The target is a bacterial AMMECR1 domain-containing protein.

Target sequence: MSSTENNTLNPRQREILLEIARNSIQNGLREGYPLTVNPEDFDPELRKQRASFVTLNRHGQLRGCIGHLQAIQPLVRDVAENAYSAAFNDNRFPPLSEPEFRDLDIHISVLSPAEPMEFDSEGDLLQQLRPGIDGLILEDGYYRGTFLPSVWEQLPTPELFLAHLKQKAGLPPNYWSDTLRVSRYTTESFGKE

Starting nanobody, numbered sequentially along the chain: QLQLVESGGGLVQPGGSLRLSCEASGFTLSNFNPGWYRQAPGKQRELVAFIFTDGYLIYADSVKGRFTISRDNAKNTVYLQMNSLRPEDTAIYYCATVDYLGPSSPTPQTYWGKGTPVTVSS

In silico complex, binder last:
């Protein structure tokens, strides 16, 4: 197995995180709170402070997606909390029920730190974007929007991706200003969608 | 339940025209940004066109000047007028729309139609 030097989890570590996510949701069904994890019980890579998103799907449709864009706690704890919140505290959906759990597909994205992008124009920004690779955070004042790298599957060109990201942030699709800021990150993603 | 239903596909000669329609049910299309994709056999699905709620348009380079996307909000329908058709335009054409699912979600939900086949051959 070939891996990049940083931010690569091995297959065992990925399976552990998926098990934690599933167990945290199961704990939520039984007890009403997320699985409590002790980071000291896990490999150093799973204890690092890393941001993650947990995405839940049922029958090919989104059922919850909660996470952090910034690393605020050990990865293993972040996954446990995000899995619980995706199932029970995503305001777009009712709390997960026991029958829904049986059909649940769990997907985890572990984020690299976001890096500010430098660009001279919208055309320059568009040329720098890497379809299939870049997650983006777009901000201008109070307007803020984020897409994960997986969104390129739905929105495959830089122009389309950016126009929809602006709309998600509450801005016109062709909006441009000198105060617009864009950061990019990558994800290591695994599990079922 | 949200549904998108395409119609208007068929067999046409090179240089001909077709008008595709996509009718939405279960939601109000004027609140969304619908578009068209296409997929030829053995190829990846590719963008054709999108129309935004404010009228901003995006076209793939391969169809600019030949295809026109438009909408009729009263009929809850989006159209793709395809002129000067070429054999390379042969594909299944899919209607799609994007639901952003709120400002905090980084993963939008795209809703797809079943597709309508278009064949351009002599």
């Amino acid at each position: 197995m070939s891996s990049t030097e940083n931010n690569t989890l091995n297959p065992r570590q990925r399976e552990i995180l998926l098990e934690i996510a599933r167990n945290s949701i199961q704990n939520g069904l039984r007890e009403g709170y997320p699985l409590t994890v002790n980071p000291e019980d896990f490999d150093p890579e799973l204890r690092k402070q890393r941001a993650s998103f947990v995405t839940l799907n049922r029958h090919g449709q989104l059922r919850g997606c909660i996470g952090h864009l910034q690393a605020i706690q050990p990865l293993v704890r972040d996954v446990a909390e995000n899995a619980y919140s995706a199932a029970f505290n995503d305001n777009r959906f009712p709390p997960l029920s026991e029958p829904e759990f049986r059909d649940l597909d769990i997907h985890i994205s572990v984020l690299s730190p976001a890096e500010p992008m430098e660009f001279d124009s919208e055309g320059d920004l568009l040329q720098q974007l890497r379809p299939g690779i870049d997650g983006l955070i777009l901000e201008d004042g109070y307007y803020r929007g984020t897409f994960l790298p997986s969104v390129w599957e739905q929105l495959p060109t830089p122009e389309l991706f950016l126009a929809h990201l602006k709309q998600k942030a509450g801005l016109p699709p062709n909006y441009w200003s000198d105060t617009l800021r864009v950061s990019r990150y990558t994800t290591e993603s695994f599990g079922k969608e | 339940q949200l549904q998108l239903v395409e119609s208007g596909g068929g067999l046409v000669q090179p240089g001909g025209s077709l008008r595709l329609s996509c009718e939405a049910s279960g939601f109000t299309l004027s609140n969304f940004n619908p578009g068209w994709y296409r997929q030829a056999p053995g190829k990846q699905r590719e963008l054709v066109a999108f129309i935004f709620t404010d009228g901003y348009l995006i076209y793939a380079d391969s169809v600019k000047g030949r295809f026109t996307i438009s909408r009729d909000n009263a009929k809850n329908t989006v159209y793709l007028q395809m002129n000067s058709l070429r054999p390379e335009d042969t594909a299944i054409y899919y209607c799609a729309t994007v639901d952003y699912l709120g400002p905090s979600s980084p993963t939008p939900q795209t809703y797809w139609g079943k597709g309508t086949p278009v064949t351009v051959s002599s």

All structures and mutation effects described here are computed predictions, not experimental measurements.

The first step makes the binder mutation S105->D in CDR3, where serine hydrogen bonds to target R92 and, through its backbone, to K168. Under this variant, interaction with the target is predicted to be disfavored. Aspartate keeps the backbone bond and forms a salt bridge with R92, so the contacts do not explain the decline.

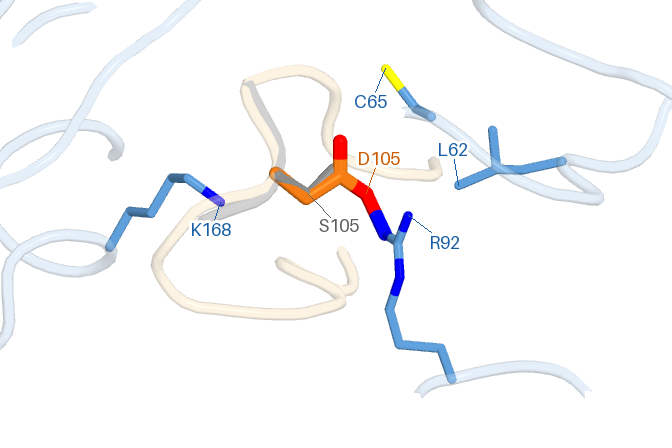
S105->D beside target L62, C65, R92 and K168, with the old side chain gray, the new one orange and target residues blue. These views use one predicted model apiece and draw its polar contacts as dashes; only those that persist from model to model count as bonds in the text.

The next step pairs I58->R in CDR2 with L101->Y in CDR3. The isoleucine rests against target E159 and L160, and the leucine against target L62 and R92. Relative to the running best, still the starting design, the pair is predicted to strongly disfavor complex formation. The variant cannot be placed reliably on the target, leaving the cause unresolved.

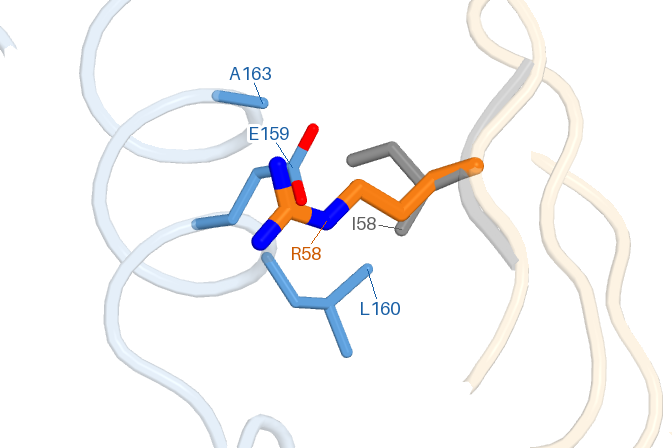
I58->R, laid onto the earlier design's pose, near target E159, L160 and A163.

I58->L alone changes the branching of the side chain that meets target E159 and L160. This variant is expected to bind less well. No dependable pose emerges, but since leucine is similarly hydrophobic, shape may matter here.

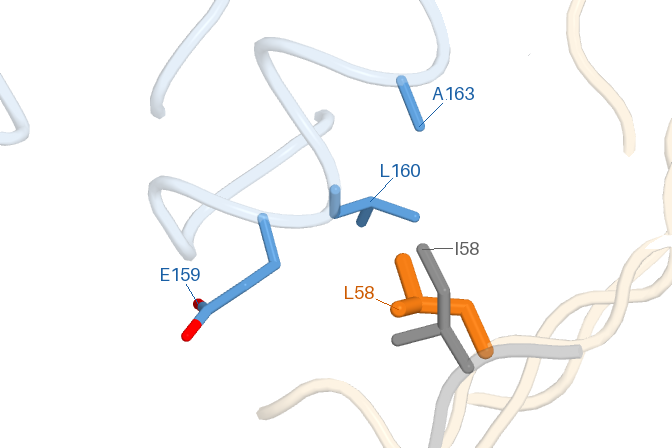
I58->L with target E159, L160 and A163.

V98->S replaces a CDR3 valine lying against target H164. Introducing it gives a decline in predicted binding. The new contacts are uncertain, although a small polar serine plausibly covers the histidine ring less well.

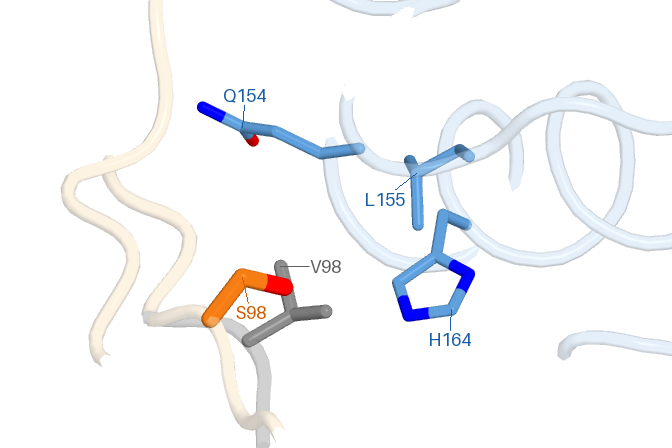
V98->S near target Q154, L155 and H164.

F50->L and Y56->P together replace two CDR2 aromatics. F50 contacts target L160 and H164, while Y56 hydrogen bonds to target E159 and lies along P173 and N174. The computed outcome is a greatly destabilized complex. No reliable pose is available; lost aromatic surface and proline's constraint on the backbone could both contribute.

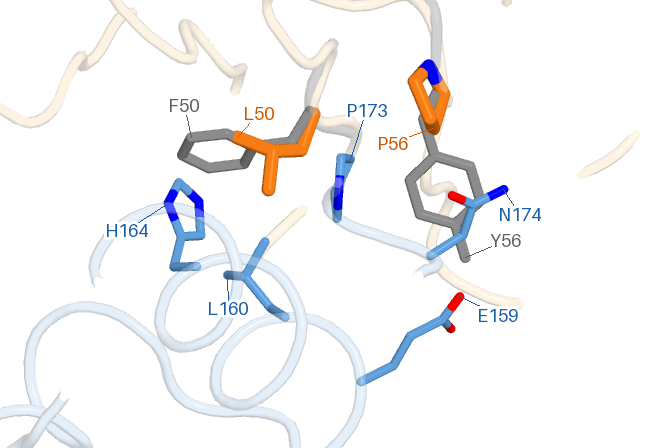
F50->L and Y56->P, laid onto the earlier design's pose, with target E159, L160, H164, P173 and N174.

P103->A alters a CDR3 proline that only grazes target R144 and K168. Under this variant, the predicted interaction is essentially unaffected, and the mutation is not kept. Alanine gains a backbone hydrogen bond to K168, and binder N33 and T53 gain bonds to target H164 and Q167, respectively. Binder Y100 loses its bonds to H164 and K168, so the changes may cancel.

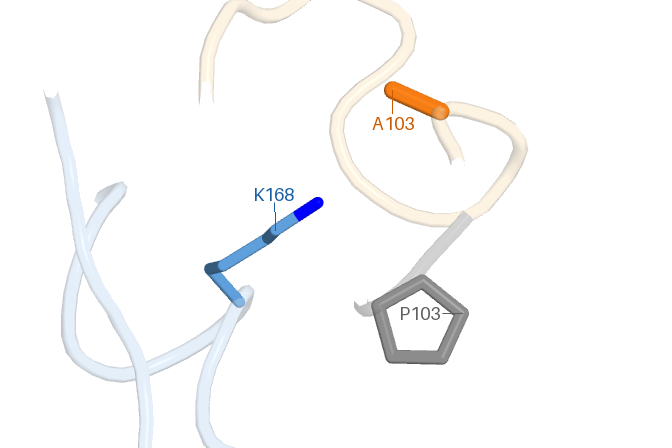
P103->A beside target K168, with the old binder laid onto the new pose.

P108->I replaces a CDR3 proline that touches target F147 and V151 and makes a backbone hydrogen bond to Q154. Relative to the running best, it is predicted to strongly favor complex formation, and it is carried forward. Isoleucine lacks that bond but contacts target F147, V151, Q154 and L155, probably filling this largely hydrophobic patch between strand and helix more completely.

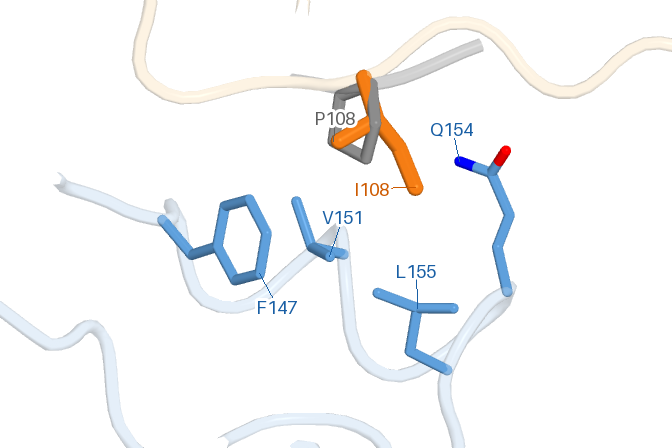
P108->I among target F147, V151, Q154 and L155.

The following step combines Y56->R with P106->R. Y56 engages target E159, P173 and N174, while P106 in CDR3 sits against target F53, T146 and L148, bonding backbone to backbone with L148. Introducing both brings a steep decline in modelled binding. Binder R56 merely brushes N174, and R106 keeps the proline's contacts and reaches target L69 but lies close to target R144. Lost tyrosine contacts and charge repulsion are both plausible causes.

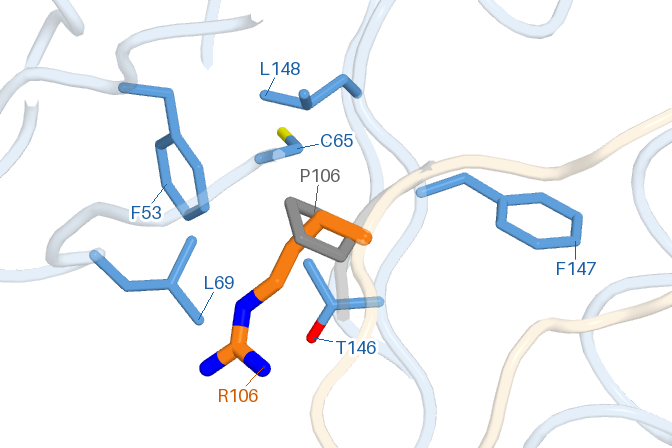
P106->R with target F53, C65, L69, T146, F147 and L148.

I58->R is next paired with I108->L. I58 contacts target E159 and L160, and I108 occupies the patch around target F147 and V151. The predicted outcome is a much less stable complex. Leucine keeps the same partners, whereas arginine retains only E159, and binder Y56 loses its bond to that glutamate. This points toward position 58, though the step does not separate the mutations.

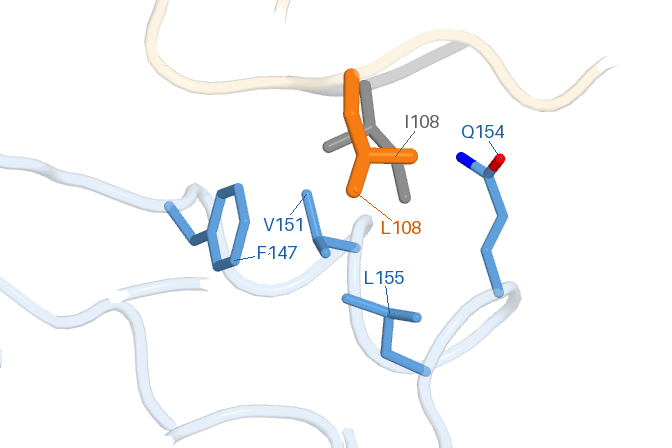
I108->L among target F147, V151, Q154 and L155.

T107->I changes a CDR3 threonine that touches target C65. Under this variant, interaction with the target is predicted to be favored, and it becomes the running best. Isoleucine reaches target L62 and L148 as well as C65, and neighboring binder P106 also meets C65. Exchanging a hydroxyl for more hydrocarbon likely suits these nonpolar surroundings.

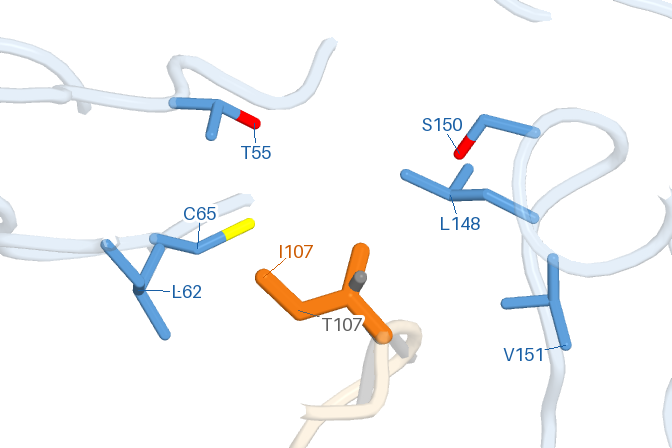
T107->I with target T55, L62, C65, L148, S150 and V151.

Y100->T and P106->I come together in CDR3. Y100 lies against target H164, Q167 and K168 and hydrogen bonds to each, while P106 contacts target F53, C65 and L148. Relative to the running best, the pair is computed to disfavor complex formation. Threonine holds only K168, and isoleucine trades C65 for target T146. Reduced coverage of the target helix may be responsible, but neither mutation is tested alone.

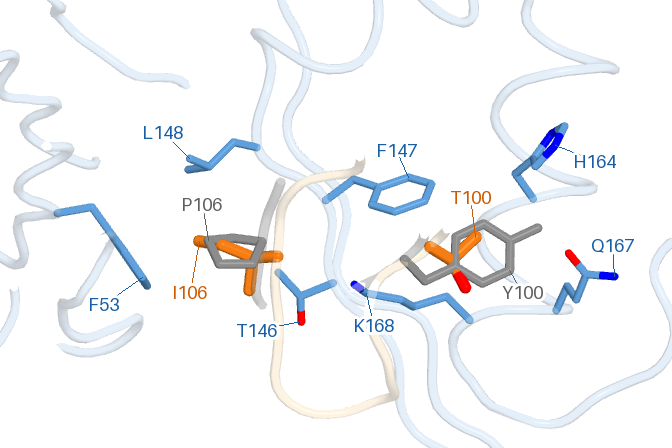
P106->I and Y100->T with target F53, T146, F147, L148, H164, Q167 and K168.

L101->W enlarges a residue that contacts target L62 and R92 and bonds to R92 through its backbone. This variant is expected to bind more weakly. Tryptophan keeps those contacts and adds target F93, but binder Y37 loses contact with target P156, and binder I107 with target L148. Accommodating the ring may disturb the fit elsewhere.

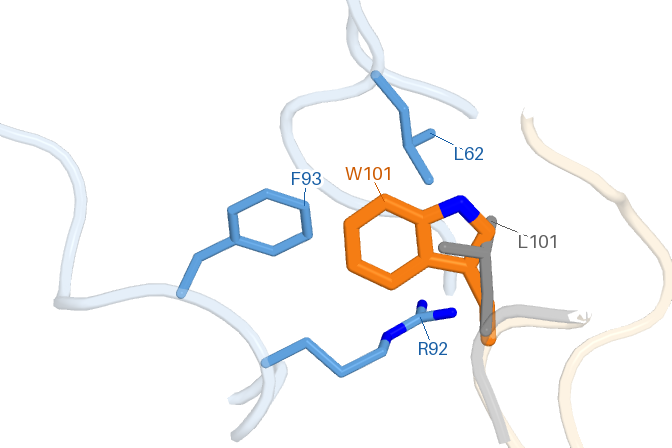
L101->W beside target L62, R92 and F93.

L101->N puts a polar amide in place of the same leucine, next to target L62 and R92. Introducing it lowers predicted binding. Asparagine retains both partners and the backbone bond, so the contacts offer no clear explanation. Together with the tryptophan result, this suggests a preference for a medium-sized aliphatic side chain.

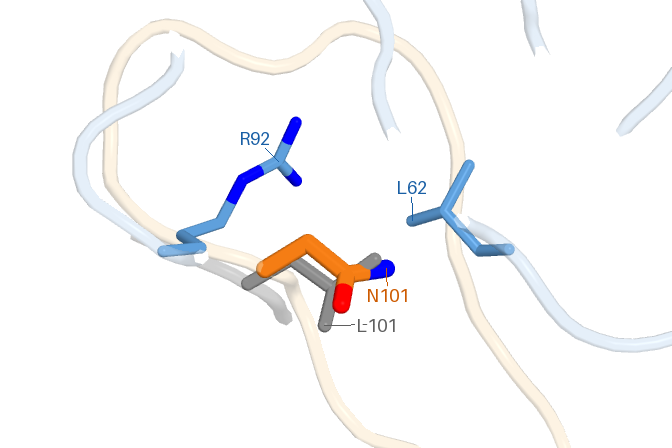
L101->N beside target L62 and R92.

Another step joins D54->V with S105->E. D54 in CDR2 touches target P173, and S105 hydrogen bonds to target R92 and K168. The modelled outcome is a destabilized complex. Valine still meets P173 and glutamate forms a salt bridge with R92, but binder L101 and Y100 lose bonds to target R92 and Q167, respectively. As with S105->D, the charge pair brings no net gain, though D54->V may share responsibility here.

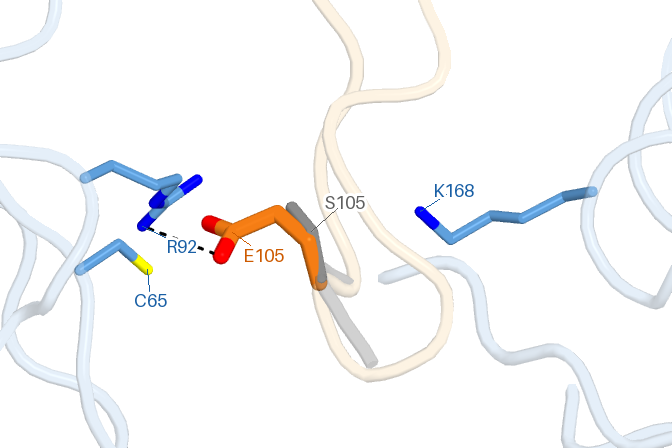
S105->E near target C65, R92 and K168.

I58->T makes the side chain facing target E159 and L160 smaller and more polar. Under this variant, the predicted interaction is strongly disfavored. Threonine loses E159 and scarcely reaches L160, suggesting that isoleucine's branching is insufficient without its nonpolar bulk.

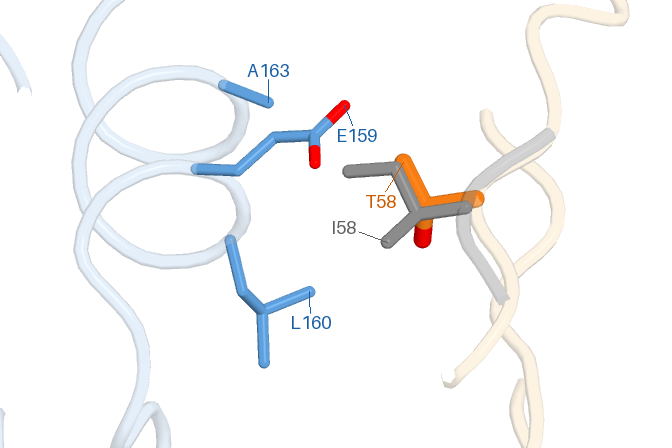
I58->T with target E159, L160 and A163.

Y100->L is combined with P103->S. The tyrosine contacts and hydrogen bonds to target H164, Q167 and K168, while the proline skims target R144 and K168. Relative to the running best, the pair is predicted to favor complex formation, and both mutations are kept. Leucine still covers H164 and Q167 and retains the backbone bond to K168, while serine stays peripheral. Binder N33 gains a bond to H164. The tyrosine's side-chain bonds thus appear dispensable, although neither mutation can be credited separately.

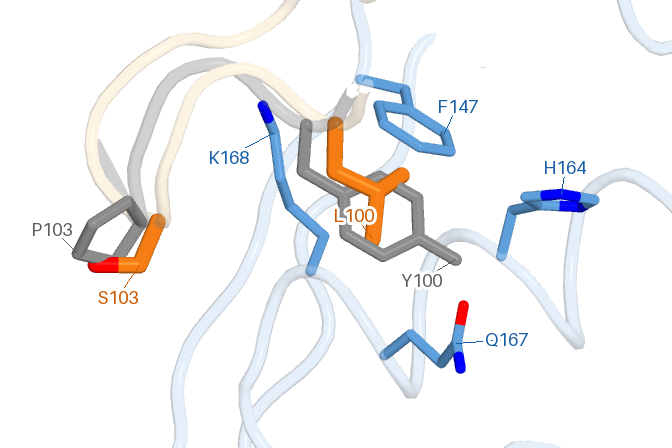
Y100->L and P103->S with target F147, H164, Q167 and K168.

I108->P restores the starting residue where isoleucine contacts target F147, V151, Q154 and L155. Introducing it causes a large drop in predicted binding. Proline reaches only F147 and V151, supporting the inference that this patch needs fuller coverage.

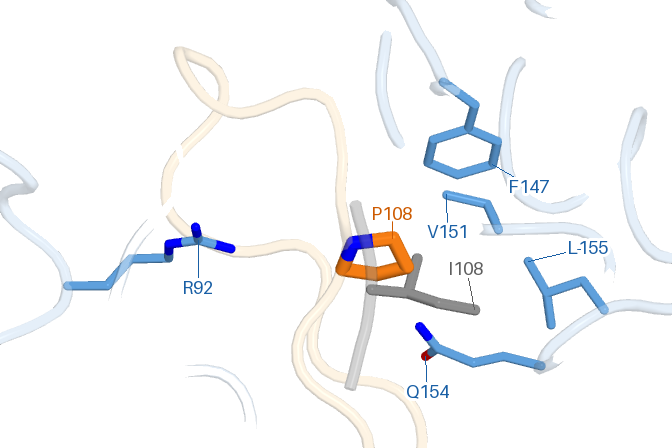
I108->P with target R92, F147, V151, Q154 and L155.

The best design overall carries Y100->L, P103->S, T107->I and P108->I, and is predicted to bind far better than the start, with a confidently modelled interface.

Final sequence: QLQLVESGGGLVQPGGSLRLSCEASGFTLSNFNPGWYRQAPGKQRELVAFIFTDGYLIYADSVKGRFTISRDNAKNTVYLQMNSLRPEDTAIYYCATVDLLGSSSPIIQTYWGKGTPVTVSS

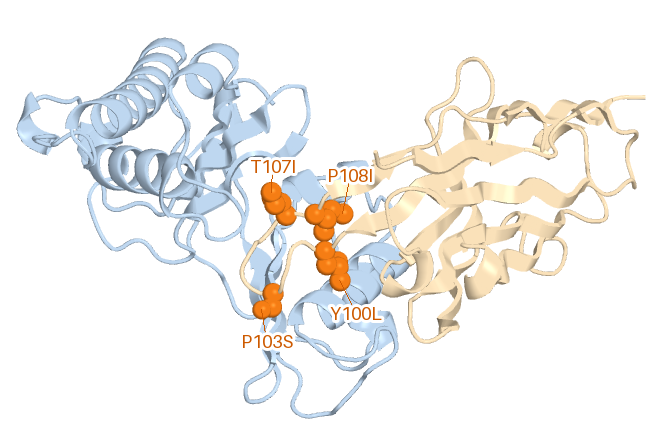
The final complex, with the target pale blue, the binder pale orange and side chains that differ from the start as orange spheres.

The predictions favor a binder whose CDR3 presents aliphatic side chains to the target's nonpolar patches. The clearest preferences are isoleucine at 108, against target F147, V151, Q154 and L155, and isoleucine at 107, against target L62 and C65. Leucine suits binder positions 100 and 101, while P106 pairs its backbone with target L148 and a small, neutral S105 bonds to target R92. In CDR2, the favored design keeps I58 against target E159 and L160, with aromatic F50, F52 and Y56 covering the same helix and the adjoining loop.

The predictions argue against proline at binder position 108, leucine or threonine at 58, serine at 98, tryptophan or asparagine at 101, and aspartate at 105. Arginine at 56, 58 or 106, glutamate at 105 and removal of the F50 and Y56 rings also look unfavorable, though only paired mutations support this. Overall, well-fitted hydrophobic contact is favored over added salt bridges.